The target is the MATH domain of rat ubiquitin carboxyl-terminal hydrolase 7.

Target sequence: EATFQFTVERFSRLSESVLSPPCFVRNLPWKIMVMPRFYPDRPHQKSVGFFLQCNAESDSTSWSCHAQAVLKIINYRDDDKSFSRRISHLFFHKENDWGFSNFMAWSEVTDPEKGFIDDDKVTFEVFV

Starting minibinder sequence: QPPSEADEEDRRRRFRALAEQLARRKEGGKLTEADRRRLARAERAFEDGPYSTRLLRLYDRLMQ

The two are predicted to dock like this:
Amino acid sequence: EATFQFTVERFSRLSESVLSPPCFVRNLPWKIMVMPRFYPDRPHQKSVGFFLQCNAESDSTSWSCHAQAVLKIINYRDDDKSFSRRISHLFFHKENDWGFSNFMAWSEVTDPEKGFIDDDKVTFEVFV
Amino acid sequence: QPPSEADEEDRRRRFRALAEQLARRKEGGKLTEADRRRLARAERAFEDGPYSTRLLRLYDRLMQ
């Protein structure tokens, strides 16, 4: 059971997925994965993808971990306005990540009046 | 009433099955525009539920 954060800098320029450094929980490495997402039938809409990854660099096929987690984008002005979603998943080598391709609207996260972005940085948090 | 967890899992399963079906048919070419619209509609149907990036990578390949 742990909480870890990953701050993505130059967030408005993010064009491909990024991975956090690992945080070890229950002797397994966990990473935050963040990416921009566009949808073909909604080309003017953009979203923030937010996934939790476990043990993806291992060649082992014999590990597994059932975990519940809270994925949160931090509101630095007021934590009561931070936005979170819960997951429950059996992580193993064939399904080593779990999350949301549309965690929040991009326009909401990047709105300077909403409190999620400061100096073009956005902080992601996982409690696992 | 919000959709149940079982309903969301069923929608994810159907999306995965459709994507795998279309991947098998794509051999040697791109999907038809009708297939692309069908896949996009299926993806929209579970956007509030969680899934793995493995499905996203498959989706992205098919939509290229």
């Amino acid at each position: 059971e742990a909480t870890f954060q990953f701050t993505v800098e130059r967030f408005s320029r993010l064009s491909e997925s990024v991975l956090s450094p690992p945080c070890f929980v229950r002797n397994l490495p966990w990473k935050i994965m963040v990416m921009p997402r566009f949808y073909p039938d909604r080309p003017h809409q953009k979203s923030v993808g937010f996934f939790l990854q476990c043990n993806a660099e291992s060649d082992s096929t014999s590990w597994s971990c059932h975990a519940q987690a809270v994925l949160k984008i931090i509101n630095y002005r007021d934590d009561d306005k931070s936005f979170s979603r819960r997951i429950s998943h059996l992580f193993f080598h064939k399904e080593n990540d779990w999350g949301f391709s549309n965690f929040m609207a991009w326009s909401e996260v990047t709105d300077p009046e909403k409190g999620f972005i400061d100096d073009d940085k956005v902080t992601f948090e996982v409690f696992v | 009433q919000p959709p149940s967890e079982a309903d969301e899992e069923d929608r994810r399963r159907r999306f995965r099955a459709l994507a795998e079906q279309l991947a098998r048919r794509k051999e040697g070419g791109k999907l038809t525009e009708a297939d692309r619209r069908r896949l996009a509609r299926a993806e929209r149907a579970f956007e509030d539920g969680p899934y793995s990036t493995r499905l996203l990578r498959l989706y992205d390949r098919l939509m290229q």

All structures and outcomes here are predicted rather than measured, so real binding may differ.

The first variant makes the binder replacements A40L, E47V and T53N. Originally, A40 grazes target D41, E47 forms a salt bridge with target R42, and T53, on helix 3, rests against target F51 and hydrogen-bonds to target D97. Computed binding goes down. The variant cannot be placed reliably on the target, so contacts cannot tell us which replacement is responsible.

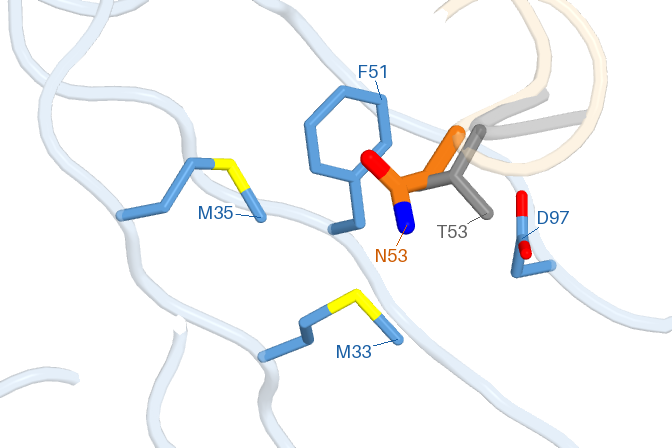
T53N near target M33, M35, F51 and D97, with the old side chain gray, the new one orange and target residues blue. Throughout, dashed lines are the polar contacts of just the one model drawn; the text counts only contacts that most of the models share.

R16M, E43A and E47A replace three charged residues: R16 on helix 1 pairs with target E95, while E43 on helix 2 and E47 in the following loop both pair with target R42. The combination is predicted to be neutral. None of the new side chains keeps a lasting contact, which suggests these salt bridges add little, perhaps because water competes well for the charges.

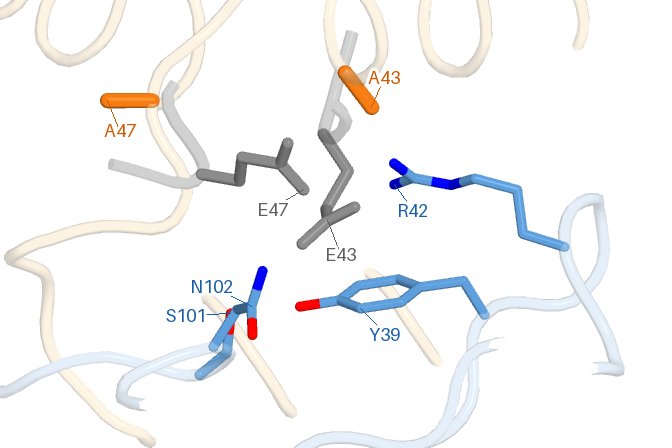
E43A and E47A with target Y39, R42, S101 and N102.

Next come E47S, S52E and L56D. Besides the E47 salt bridge, these affect loop residue S52, which hydrogen-bonds to target E95 and lies against target W98, and L56 on helix 3, which sits against target R37, F51 and S101. This variant ranks far lower, and its placement is uncertain. Plausibly, E52 is repelled by target E95 and D56 puts a charge on a partly nonpolar patch, though neither is tested alone.

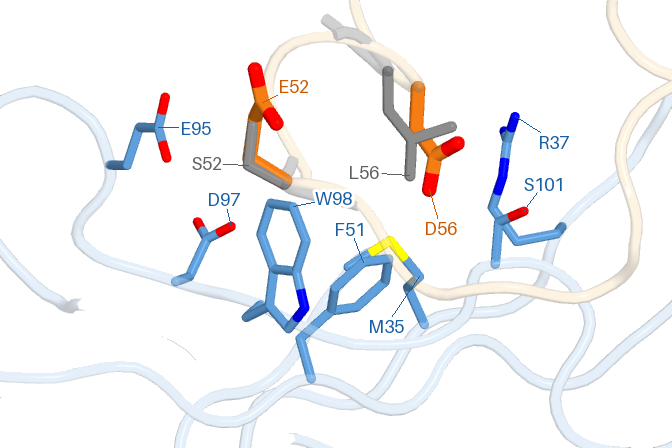
L56D and S52E with target M35, R37, F51, E95, D97, W98 and S101.

D48N alters a loop residue that only brushes target R85 and F100. It is predicted to be tolerated, with no gain. Asparagine makes the same marginal contacts, so the charge here seems unimportant.

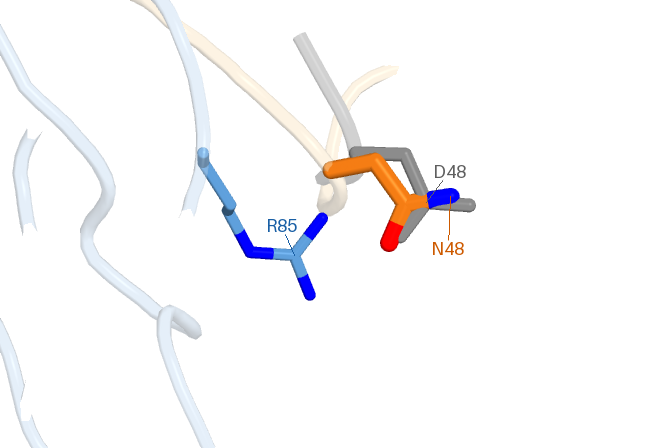
D48N beside target R85.

On helix 3, L56F, Y59R and D60E arrive together. L56 covers target R37, F51 and S101, Y59 has no consistent partner, and D60 forms a salt bridge with target R37. The set is predicted to be damaging. With no dependable model of the complex, crowding by the larger F56 or repulsion between R59 and target R37 can only be guesses.

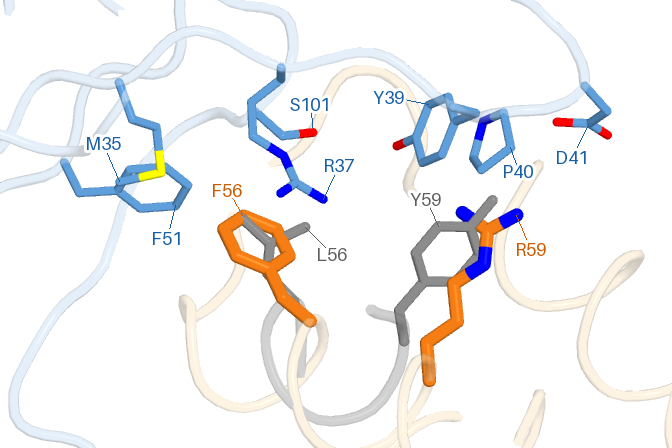
L56F and Y59R with target M35, R37, Y39, P40, D41, F51 and S101.

R12S shortens a helix 1 side chain that leans on target W98. Computed binding stays about level. Serine loses that contact, and the bridge from binder E47 to target R42 also disappears, so neither looks essential. The starting design remains the current lead.

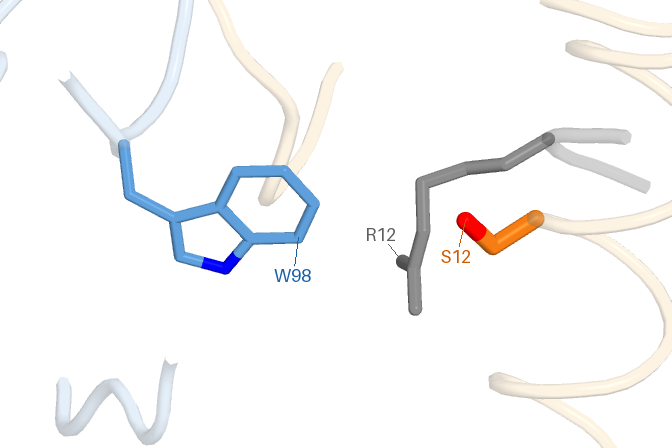
R12S beside target W98.

E47D and S52T both fall in the loop, where E47 pairs with target R42 and S52 meets target E95 and W98. The variant ranks higher and becomes the current lead. D47 has no persistent contact, while T52 rests against both of serine's partners without the hydrogen bond to target E95. Threonine's extra methyl may improve the fit or steady the loop, but the credit belongs to the pair.

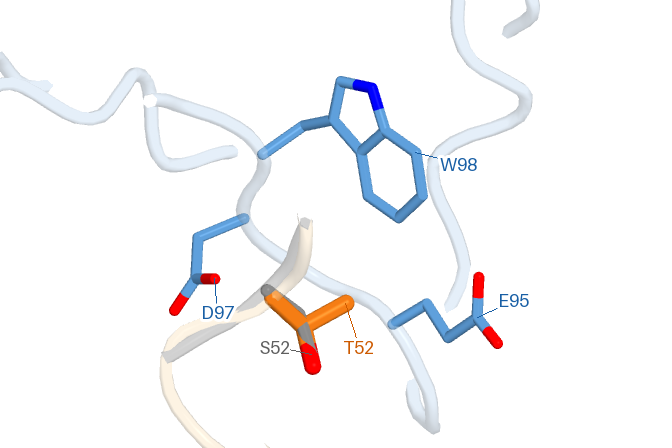
S52T with target E95, D97 and W98.

R44A and T52S then remove a helix 2 arginine, which pairs with target D41 and lies along target R42, and revert the threonine that touches target E95 and W98. Computed binding goes down. A44 hardly reaches target R42, S52 regains its hydrogen bond, and binder R54 gains a salt bridge with target E95. The result fits a preference for threonine at 52, although losing R44 could equally explain it.

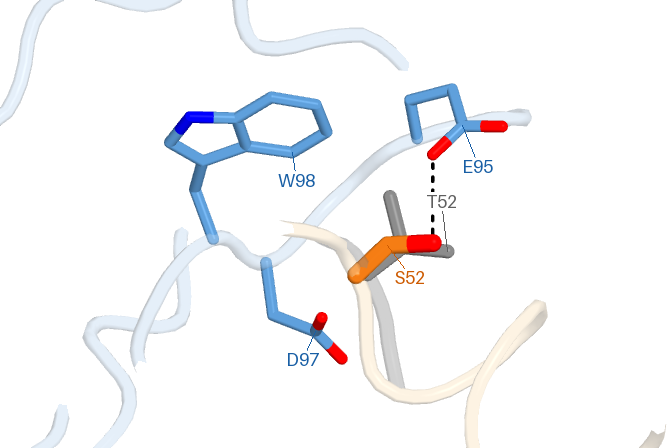
T52S with target E95, D97 and W98.

D60S takes away the helix 3 carboxylate that pairs with target R37. The predicted effect is neutral, and D60 stays. Serine makes no stable contact, but binder E43 and Y59 now engage target R37, which may compensate.

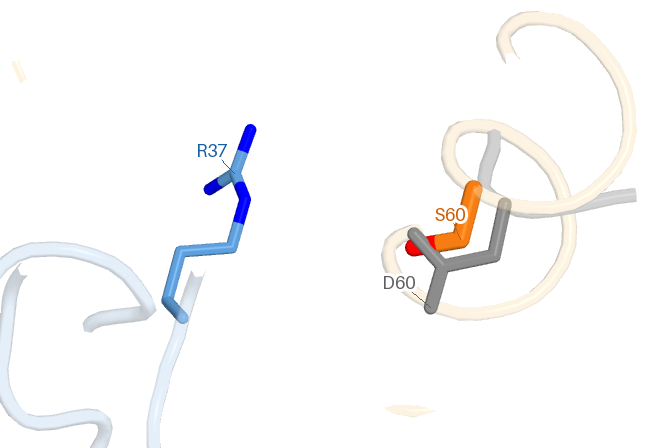
D60S beside target R37.

Another variant combines R12E, R44L and T53S. In the current lead, R12 touches target W98, R44 meets target D41 and R42, and T53 contacts target M33, F51 and D97. Together the replacements are predicted to be deleterious. E12 still touches the tryptophan, L44 loses the salt bridge, and S53 keeps its hydrogen bonds but leaves target M33. Binder T52 also trades contact with target E95 for a hydrogen bond to target D97. The lost R44 bridge is a reasonable suspect, since both variants replacing that arginine fall behind.

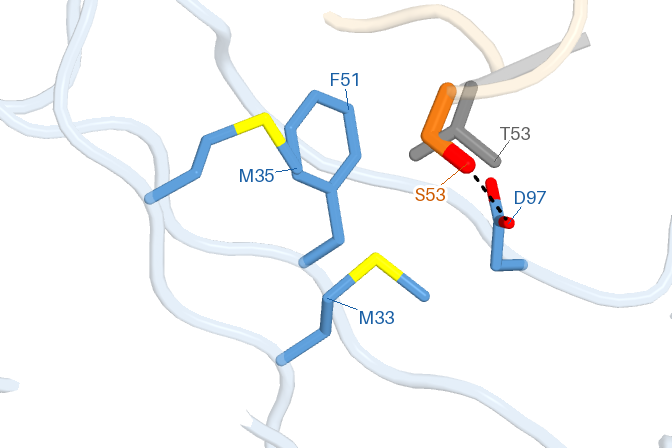
T53S with target M33, M35, F51 and D97.

Y51V changes a loop residue that hydrogen-bonds backbone to backbone with target G99, and also touches and hydrogen-bonds to target S101. This single replacement is predicted to be beneficial and joins the current lead. V51 keeps only the backbone bond, and binder P50 loses contact with target G99. Those losses do not explain the gain. Possibly the beta-branched valine favors the extended shape needed to pair with the target's strand.

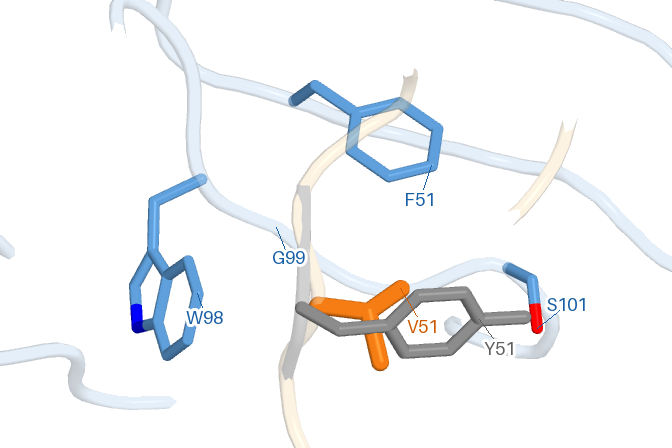
Binder Y51V with target F51, W98, G99 and S101.

P2L and T53S involve a proline near the N terminus with no regular target contact, and the threonine against target M33, F51 and D97. The variant ranks lower. L2 finds no partner, and S53 again loses target M33 while holding the other two. That lost contact may matter in this setting, but an indirect effect of replacing the proline is also possible.

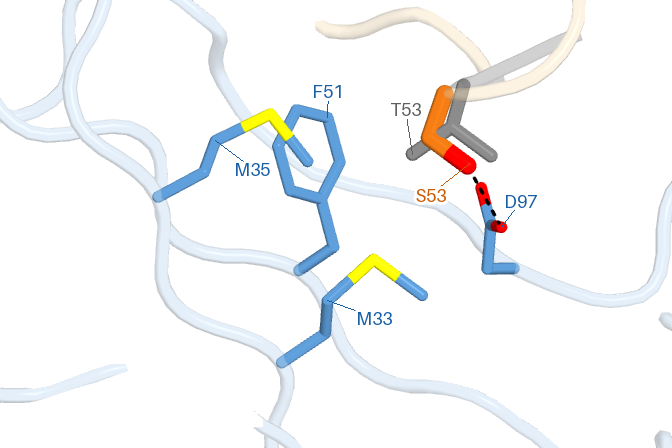
T53S among target M33, M35, F51 and D97.

E43D comes with D48W. E43 now lies against target Y39, close to target D41, and pairs with target R42, while D48 hydrogen-bonds to target N102. Computed binding goes down sharply, and no trustworthy binding arrangement emerges. Since E43A and D48N were tolerated earlier, tryptophan's bulk is the likelier problem, though that remains an inference.

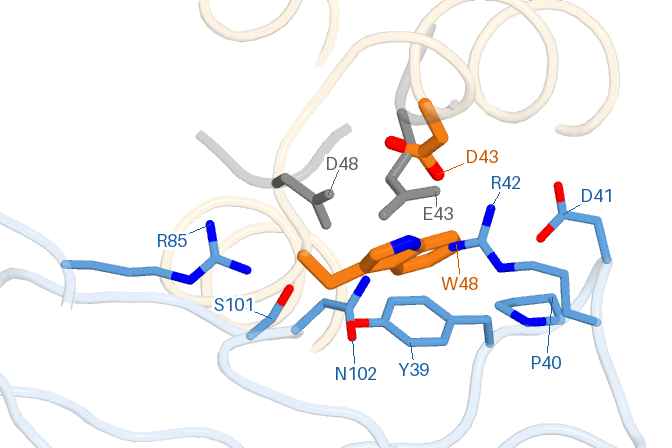
E43D and D48W, overlaid on the earlier design's pose, with target Y39, P40, D41, R42, R85, S101 and N102.

E43F and T53N replace that same glutamate beside target Y39 and R42, and the threonine at target M33, F51 and D97. The pair is predicted to be damaging. F43 retains only target Y39. N53 keeps target M33 and the backbone hydrogen bond, but loses target F51 and the side-chain bond to target D97. Asparagine may be a poor substitute for a short hydroxyl side chain, consistent with the first variant.

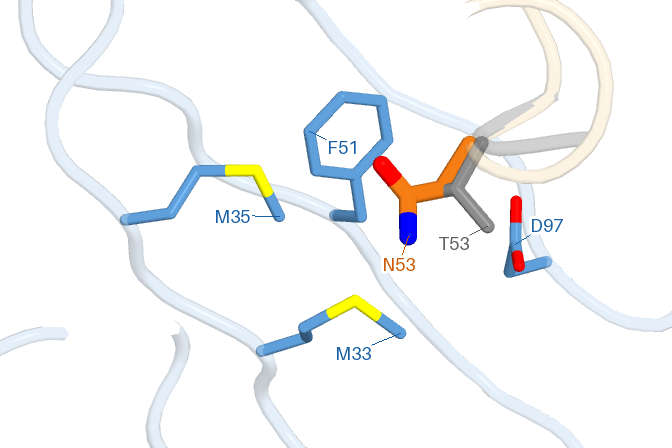
T53N with target M33, M35, F51 and D97.

R12Q, G49Q and T53S follow. R12 rests on target W98, loop residue G49 skims target G99 and F100, and T53 contacts target M33, F51 and D97. This variant ranks far higher, and all three replacements enter the current lead. Q12 stays on the tryptophan and adds a hydrogen bond to target E95, which binder T52 no longer touches. Q49 remains peripheral, and S53 holds target F51 and D97. Binder E5 now hydrogen-bonds to target H66 and S88, suggesting that helix 1 is better seated. Because T53S also appeared in two lower-ranked variants, one or both glutamines probably drive the gain, but neither is isolated.

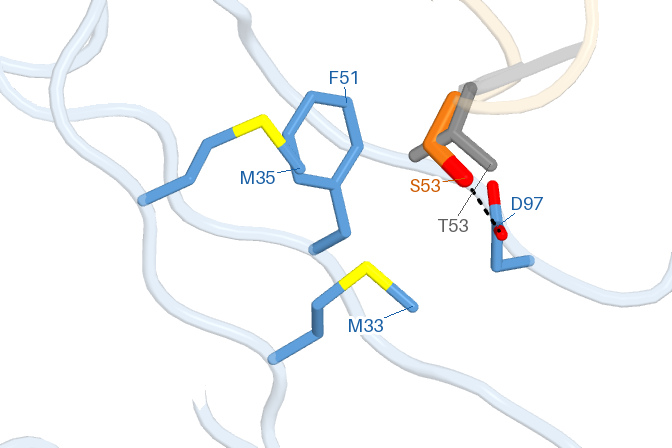
T53S beside target M33, M35, F51 and D97.

E5R, E43R and R54K span all three helices. E5 bonds to target H66 and S88, E43 touches target Y39, and R54 hydrogen-bonds to the backbone of target K94. The combination is predicted to be strongly deleterious. R5 loses its partners, R43 bonds to target S101, and K54 touches target K94 but bonds to the backbone of target H93. Binder E8 leaves target W98 and binder Q12 loses its hydrogen bond, so disturbing helix 1 may outweigh new contacts elsewhere, including a bridge from binder R16 to target E95.

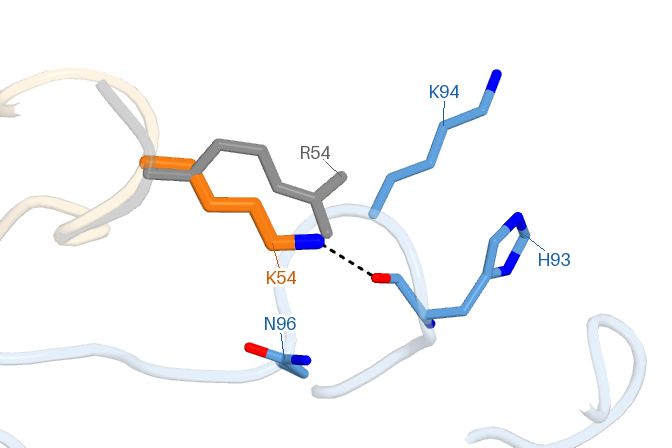
R54K with target H93, K94 and N96.

E5S, E8M and L56Y change the glutamate at target H66 and S88, the glutamate on target W98, and the leucine over target R37, F51 and S101. Computed binding drops steeply. Neither S5 nor M8 stays in contact, and hydrogen bonds from binder Q12 and D47 to target E95 and N102 vanish. Y56 keeps target R37 and bonds to target S101 but misses target F51. A loosened helix 1 and a poorer fit at 56 could both contribute.

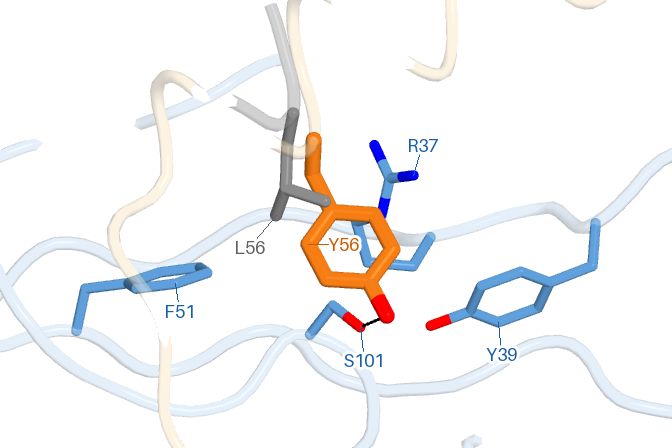
L56Y with target R37, Y39, F51 and S101.

The best design overall carries R12Q, E47D, G49Q, Y51V, S52T and T53S. It ranks far higher than the start, and its interface is predicted with confidence.

Final sequence: QPPSEADEEDRQRRFRALAEQLARRKEGGKLTEADRRRLARAERAFDDQPVTSRLLRLYDRLMQ

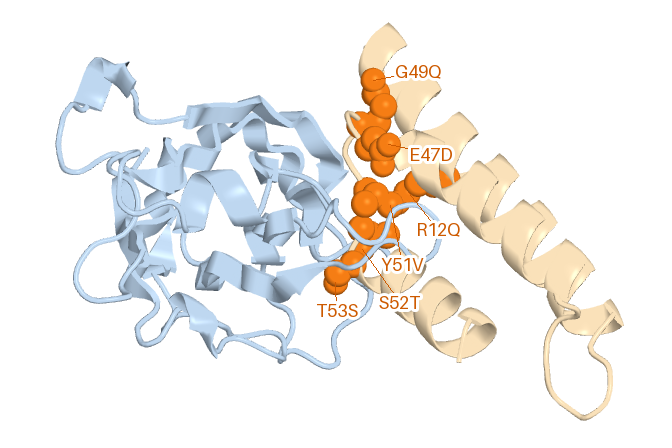
The final complex, with the target pale blue, the binder pale orange and side chains that differ from the start as orange spheres.

The predictions favor a binder whose loop follows the target strand from D97 to F100. Binder P50 covers target W98 and F100, valine is preferred to tyrosine at 51 for the backbone pairing with target G99, and small hydroxyl residues at 52 and 53 hydrogen-bond to target D97. Leucine at 56 supplies nonpolar contact with target F51. Around this core, the favored design has glutamate at 5 for target H66 and S88, glutamate at 8 and glutamine at 12 on target W98, and arginine at 44 for target D41. The salt bridges from binder positions 16, 43, 47 and 60 appear dispensable.

The predictions argue against asparagine at 53, glutamate at 52, acidic or aromatic residues at 56, tryptophan at 48, and giving up binder E5 or R44. Each of these warnings comes from combined replacements, so treat the individual blame as provisional.